Substitutions in a minibinder against a 7-cyano-7-deazaguanine reductase

The binder covered a surface formed mainly by two loops, with a strand and several helices at its edges, on NADPH-dependent 7-cyano-7-deazaguanine reductase from a Syntrophobacteraceae bacterium. All structures and changes in binding described here were computed, and none was checked by experiment.

Target sequence: MTEQDHEGLTQLGHQVAPPASPQEAHLETFVNPHPDVDYVVRLTAPEFTTLCPITGQPDFATVIVDYVPGRCLVESKSFKLFLWSFRNHGIFHEAGTVTIHKRLEQSLQPKYLRVVGLWNVRGGITIDVIRESGALPANCRPLPLGKSDYRGGRE

Starting binder, 64 residues: GEEDEDYILTVAEFNEVKREFLREKLGKDVPEGQEFSEEDLELLERNYADFVEFWMRKWRELRQ

This is the structural model for those sequences.
Amino acid sequence: MTEQDHEGLTQLGHQVAPPASPQEAHLETFVNPHPDVDYVVRLTAPEFTTLCPITGQPDFATVIVDYVPGRCLVESKSFKLFLWSFRNHGIFHEAGTVTIHKRLEQSLQPKYLRVVGLWNVRGGITIDVIRESGALPANCRPLPLGKSDYRGGRE
Amino acid sequence: GEEDEDYILTVAEFNEVKREFLREKLGKDVPEGQEFSEEDLELLERNYADFVEFWMRKWRELRQ
Repeated sequence: MTEQDHEGLTQLGHQVAPPASPQEAHLETFVNPHPDVDYVVRLTAPEFTTLCPITGQPDFATVIVDYVPGRCLVESKSFKLFLWSFRNHGIFHEAGTVTIHKRLEQSLQPKYLRVVGLWNVRGGITIDVIRESGALPANCRPLPLGKSDYRGGRE
Repeated sequence: GEEDEDYILTVAEFNEVKREFLREKLGKDVPEGQEFSEEDLELLERNYADFVEFWMRKWRELRQ
């Protein structure tokens, strides 16, 4: 077996119009070349945006994904476009984080998945929503979560 | 999945849900095309739990 299966990477290497909705967005995956090795992949999206159901104004969050891959890795541009598809839709903060987790679980079937939404809210309250599934392998340690986490690797 | 409930609404959909909630639950009409007042938004916030359940029900009606 010498070739990597890239079926499903329709957005890779092409100019693709952004999806109009999260339902139309497709999370592209590719084969994990090392399925026998347990390792953590972190994706951080510091500018996740939805619309507030009450005011219709933008709500902002940092989305942090940590997963231990099984057979599949998520293609990062498709993940960016998937998150971008929420920007003109209303969703409650908890449902947004849970939806991202459900879609990643369905697409990746990882050994372990944690999705964290660190929501910026107006008026002095922030909301952190955390959803985990699977079991973290014994030789992996959870990445830190808390106030010391950076926003998107800019620092 | 066919049972994957995400409760995501478009702008047009959730503005209609807000109007329907205000009318049906609180007896307050906001005509189509009119922006929601600060009073309207306060009413939605004050009744947040009921509004969330109403939103979820309307989502199911629209998608299922």

One target loop presented P53, I54 and T55, with L51 and G56 close by, and the other ran from N88 to F92. The binder met them with two helices and an N-terminal loop, which also reached target P22 and Q23. Each variant was built on and compared with the reference, meaning the best design up to that point. Substitutions always refer to the binder.

1. T10S removed a methyl group from a loop threonine that rested against target H89. Computed binding was essentially unchanged, and the starting design remained the reference. The serine only brushed target N88 and H89, so the methyl contact seemed to be worth little.

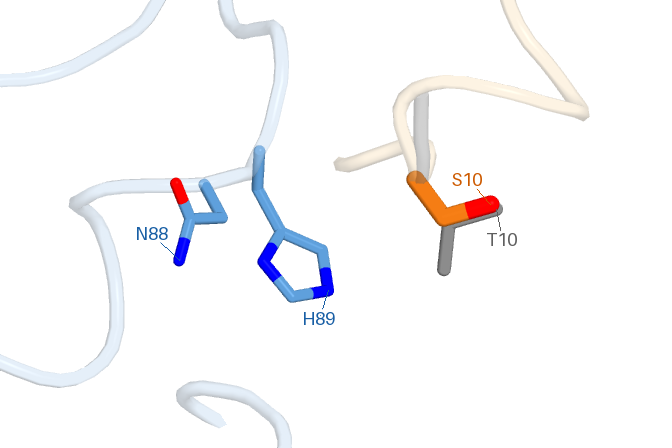
T10S beside target N88 and H89, with the old side chain gray, the new one orange and target residues blue. The close-ups each come from a single predicted structure, whose polar contacts are dashed; the description keeps to bonds found in a majority of the models.

2. E5Q+I8Y changed a glutamate that grazed target K102 and an isoleucine nestled among target P22, F86, H89 and I91. Computed binding went down sharply, and the pair was dropped. No reliable placement of the binder emerged. Tyrosine may have been too bulky and polar for this largely hydrophobic pocket, although the lost charge at position 5 could also have mattered.

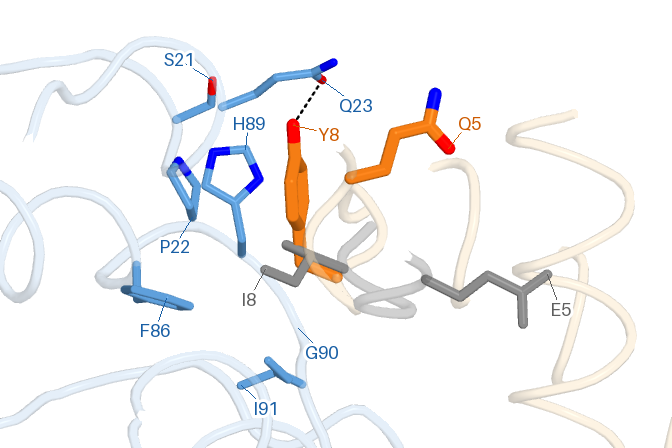
I8Y and E5Q, with target residues including P22, F86, H89 and I91.

3. W55Y replaced a second-helix tryptophan that lay against target P53, G90 and F92. The substitution was predicted to destabilize the complex and was not kept. Tyrosine still touched target P53 and F92 and formed a hydrogen bond to the backbone of G90. That bond apparently did not make up for the broader nonpolar face of the indole.

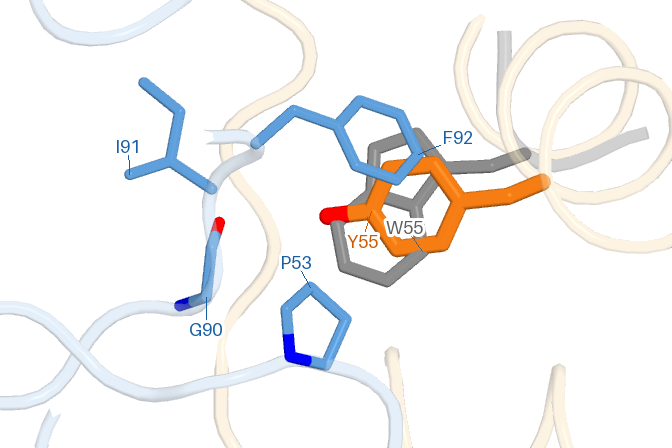
W55Y among target P53, G90, I91 and F92.

4. F14M altered a first-helix phenylalanine in contact with target L51, P53, G56 and G90. Computed binding went up, and this variant became the reference. Methionine kept only the contacts with target L51 and P53, while binder Y48 gained one with target I54. A slim, flexible side chain may have let the helices settle better than the rigid ring had.

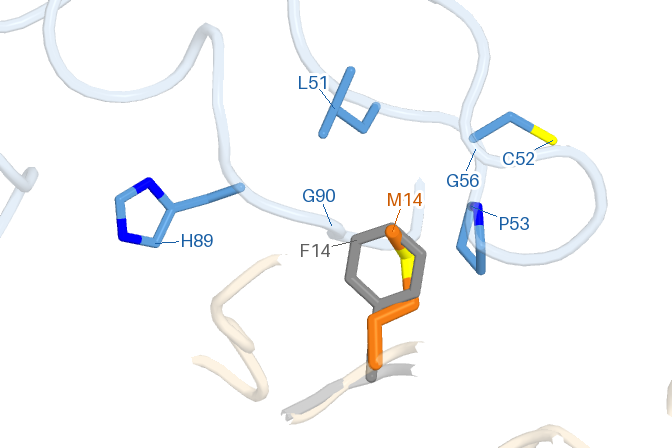
F14M with target L51, P53, G56 and G90.

5. T10L+Y48D exchanged the threonine, by now only skimming target H89, and a tyrosine that leaned on target I54 and F92. The prediction was a strongly destabilized complex, so the reference stood. Leucine made firmer contact with target H89, but aspartate had no lasting partner. Trading an aromatic ring for a short, charged group beside two hydrophobic residues was the likelier cause, though it was not tested alone.

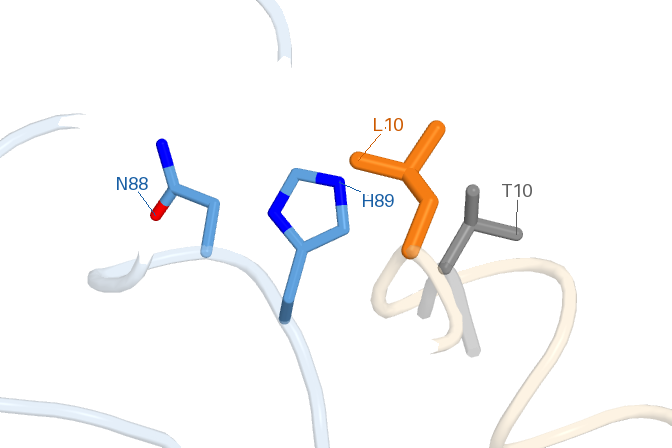
T10L next to target N88 and H89.

6. T10S+L41S+V52A shrank the same threonine, a leucine touching target I54 and T55, and a valine touching target F92. Together they were predicted to stabilize the complex, and all three passed into the new reference. Binder S41 hydrogen-bonded to the backbone of target I54, A52 still reached target F92, and S10 stayed peripheral. Binder V11 gained contact with target L51 and a backbone hydrogen bond to target N88, although binder M14 and E45 loosened their hold on target P53 and I54, respectively. Smaller side chains may have allowed a better seating. T10S had been neutral earlier, but the gain could not be assigned to any one substitution.

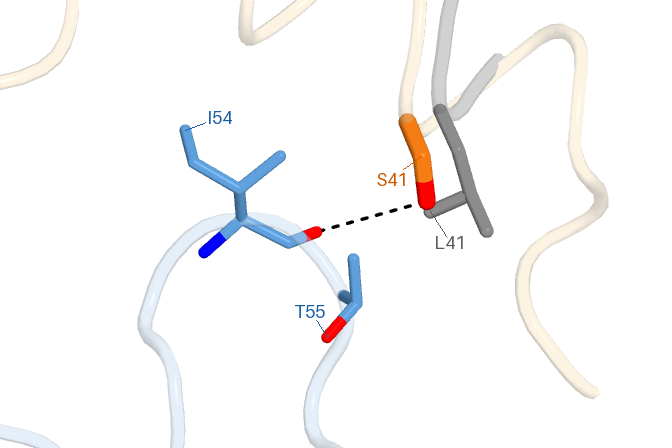
L41S beside target I54 and T55.

7. S10T+F51M restored threonine at the fringe of target N88 and H89 and replaced a phenylalanine that pressed against target P53, I54 and F92. Computed binding went down, and neither change was retained. Methionine merely grazed target P53 and I54, and the hydrogen bonds from binder V11 and S41 disappeared. Because serine and threonine had seemed interchangeable at position 10, the missing ring was the more probable explanation.

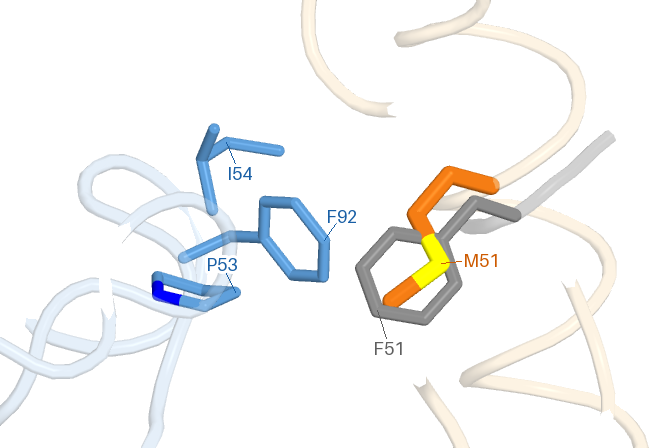
F51M with target P53, I54 and F92.

8. K18L replaced a first-helix lysine that donated a hydrogen bond to the backbone of target I54. This single substitution was predicted to destabilize the complex severely and was discarded. Leucine made only faint contact with target P53, and binder D6 lost touch with target T99. The exposed backbone carbonyl probably needed a long side chain with a donor at its tip, which leucine could not supply.

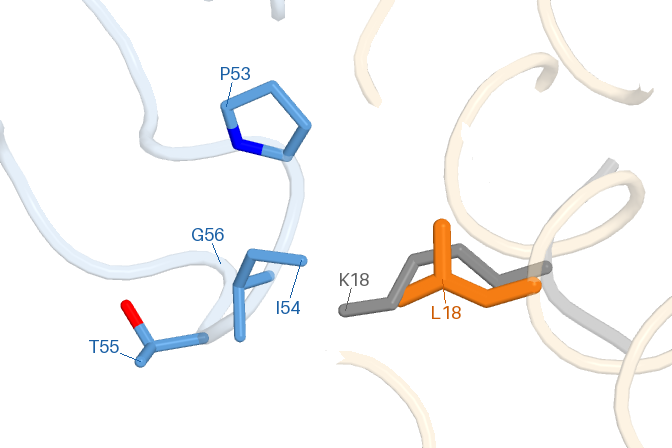
K18L near target P53, I54, T55 and G56.

9. S41K lengthened the serine that hydrogen-bonded to the backbone of target I54. Down went computed binding, so serine stayed. Lysine lay against target T55 without making that bond. Although it too is a donor, its amino group presumably sat too far out for a site that a short hydroxyl could reach.

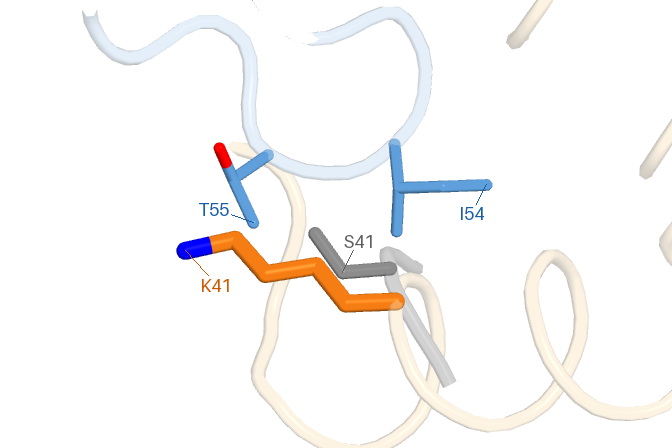
S41K beside target I54 and T55.

10. S10Q+F51I changed the serine bordering target N88 and H89 and the phenylalanine covering target P53, I54 and F92. A large fall in computed binding ruled out the pair. The binder could not be positioned with confidence, leaving no contacts to interpret. Isoleucine, branched close to the backbone, may have been a poor stand-in for a flat ring, but the glutamine could not be excluded as a cause.

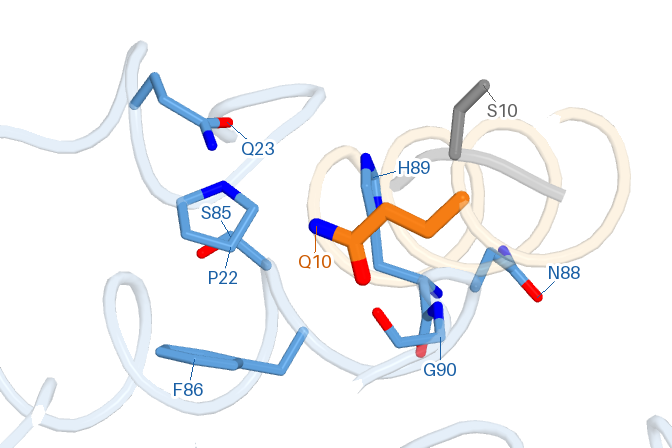
S10Q, with the variant laid onto the earlier design's pose, near target residues including N88, H89 and G90.

11. E2Q+I8V+F51V altered a glutamate with no regular target partner, the isoleucine in the pocket of target P22, F86, H89 and I91, and again the phenylalanine over target P53, I54 and F92. The combination was predicted to destabilize the complex greatly and was set aside. Once more the binding arrangement was uncertain. Shrinking two hydrophobic side chains at once plausibly left both sites underfilled.

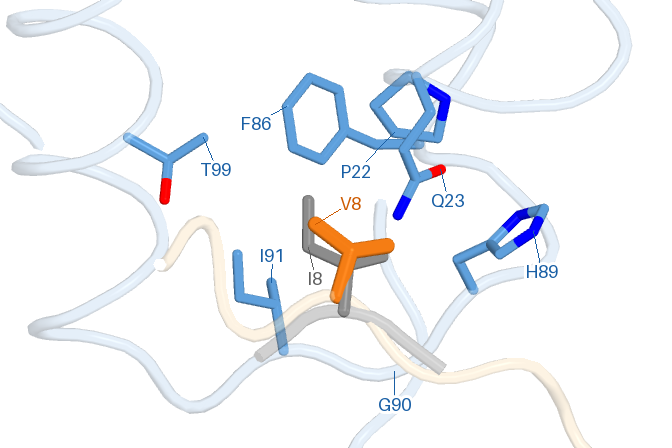
I8V with target residues including P22, F86, H89 and I91.

12. E2N+E45D+R63L changed two residues that had no persistent contact with the target, E2 and R63, and a glutamate that just reached target I54. Computed binding dropped steeply, and the reference was kept. The new residues touched the target as little as the old ones, so contacts did not explain the result. Aspartate favors helices less than glutamate does and might have weakened the second helix.

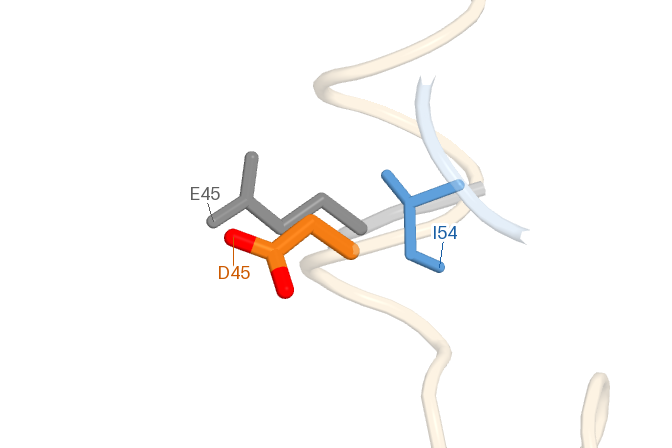
E45D near target I54.

13. E3L+M14L+E45D replaced a glutamate lightly touching target K102 and Q106, the methionine against target L51, and the glutamate at the edge of target I54. The complex was predicted to be much less stable, and none of these was adopted. Binder L14 still met target L51, but L3 had no consistent partner. Binder S41 lost its hydrogen bond, and binder F51 parted from target F92. E45D was shared with the previous variant, which made it a suspect without isolating it.

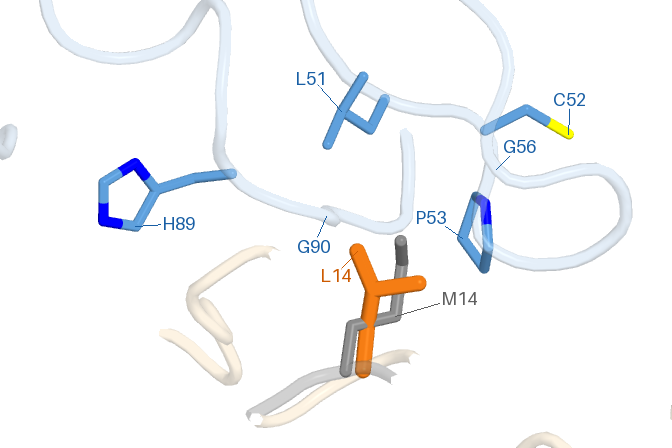
M14L with target L51, P53, G56 and G90.

14. L44D put a charge in place of a second-helix leucine that rested on target I54. Computed binding went down, leaving the reference unchanged. Aspartate did not engage the target. Binder L43 took up contact with target I54 and binder M14 with target P53 and G90, but the hydrogen bonds from binder V11 and S41 were lost. The target's isoleucine appeared to need a nonpolar partner at position 44.

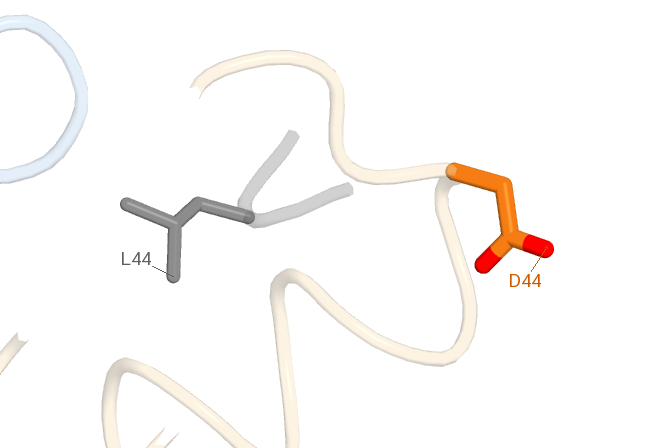
L44D, with the old binder laid onto the new pose and no target residue close enough to be drawn.

15. V11F+K18R enlarged a valine that touched target L51 and bonded through its backbone to target N88, along with the lysine bonded to the backbone of target I54. Computed binding went up, and the pair was carried forward as the reference. Phenylalanine preserved the valine's interactions, while arginine hydrogen-bonded to the backbone of target P53, I54 and T55. Binder S41 also moved against target I54, though binder D6 left target T99. The broad guanidinium group probably suited this run of carbonyls, but the larger ring over target L51 may have contributed as well.

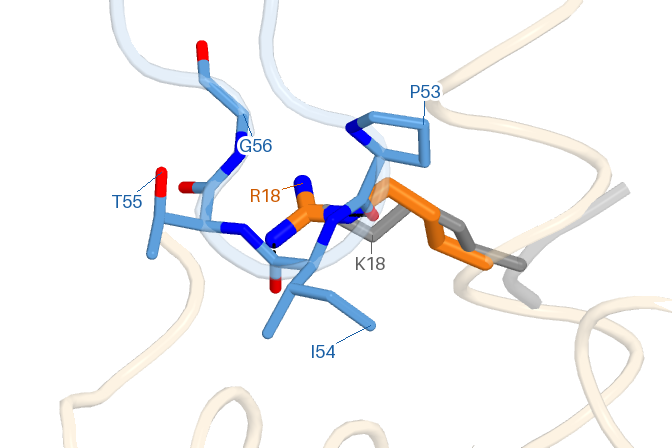
K18R with target P53, I54, T55 and G56.

16. L44Q placed a neutral amide where the leucine met target I54. It was predicted to destabilize the complex markedly and was rejected. Glutamine found no stable contact, and the binder shifted: its I8 left target P22, its F51 left target F92, and its R18 lost the bond to target P53. Taken with L44D, this suggested that losing the hydrophobic contact was costly whether or not the replacement carried a charge.

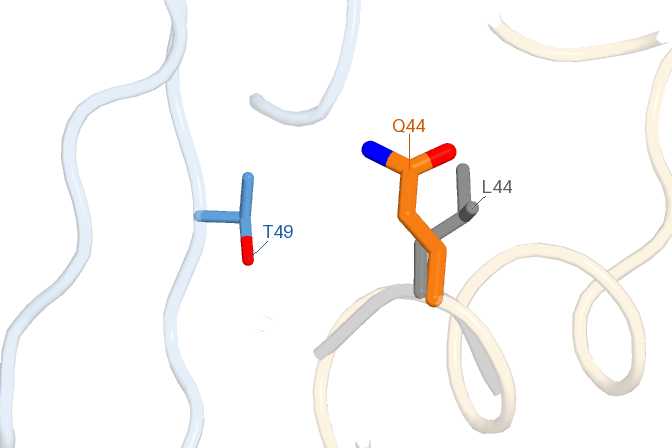
L44Q, with the old binder laid onto the new pose and target T49 drawn.

17. S37T+D50E made conservative changes at two positions that did not regularly touch the target. Computed binding held about level, and the reference was retained. Neither new side chain engaged the target, consistent with both positions lying outside the interface.

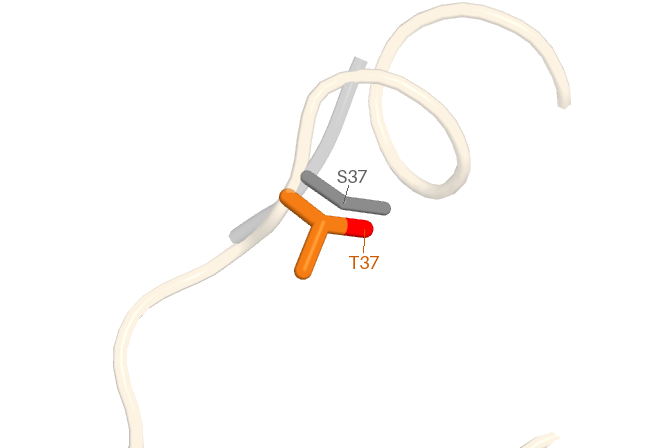
S37T, with no target residue near enough to be drawn.

The best design overall was variant 15, which differed from the start by T10S+V11F+F14M+K18R+L41S+V52A. Its computed binding was far stronger than that of the starting binder, and its interface was predicted with confidence.

Final binder: GEEDEDYILSFAEMNEVRREFLREKLGKDVPEGQEFSEEDSELLERNYADFAEFWMRKWRELRQ

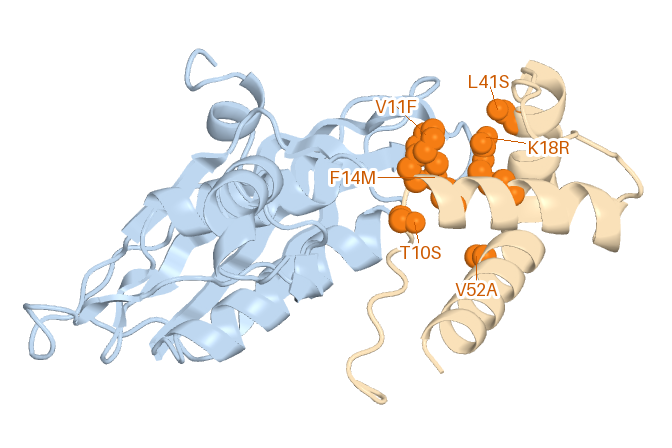
The whole final complex, with the target pale blue, the binder pale orange and the side chains that differ from the start as orange spheres.

The predictions favored a binder that treated the target's P53–T55 loop in two ways, covering its side chains with hydrophobic groups and offering hydrogen bonds to its backbone. Binder L44, Y48 and F51 enclosed target I54, while R18 and the short S41 supplied the donors. Binder Y48, F51 and W55 formed an aromatic cluster around target F92, with room for a small residue at position 52. Target L51 was well served by flexible M14 and by F11. Along the N-terminal loop, binder I8 filled the pocket of target P22, F86, H89 and I91, and D6 bonded to target Q23. The backbones of binder L9 and F11 paired with those of target G90 and N88.

The predictions argued against polar residues at binder position 44, leucine at 18, lysine at 41 and a smaller ring at 55. With less certainty, because other substitutions came along, they also disfavored replacing I8, giving up the rings at 48 and 51, and putting aspartate at 45. Conservative changes at positions 10, 37 and 50 were tolerated.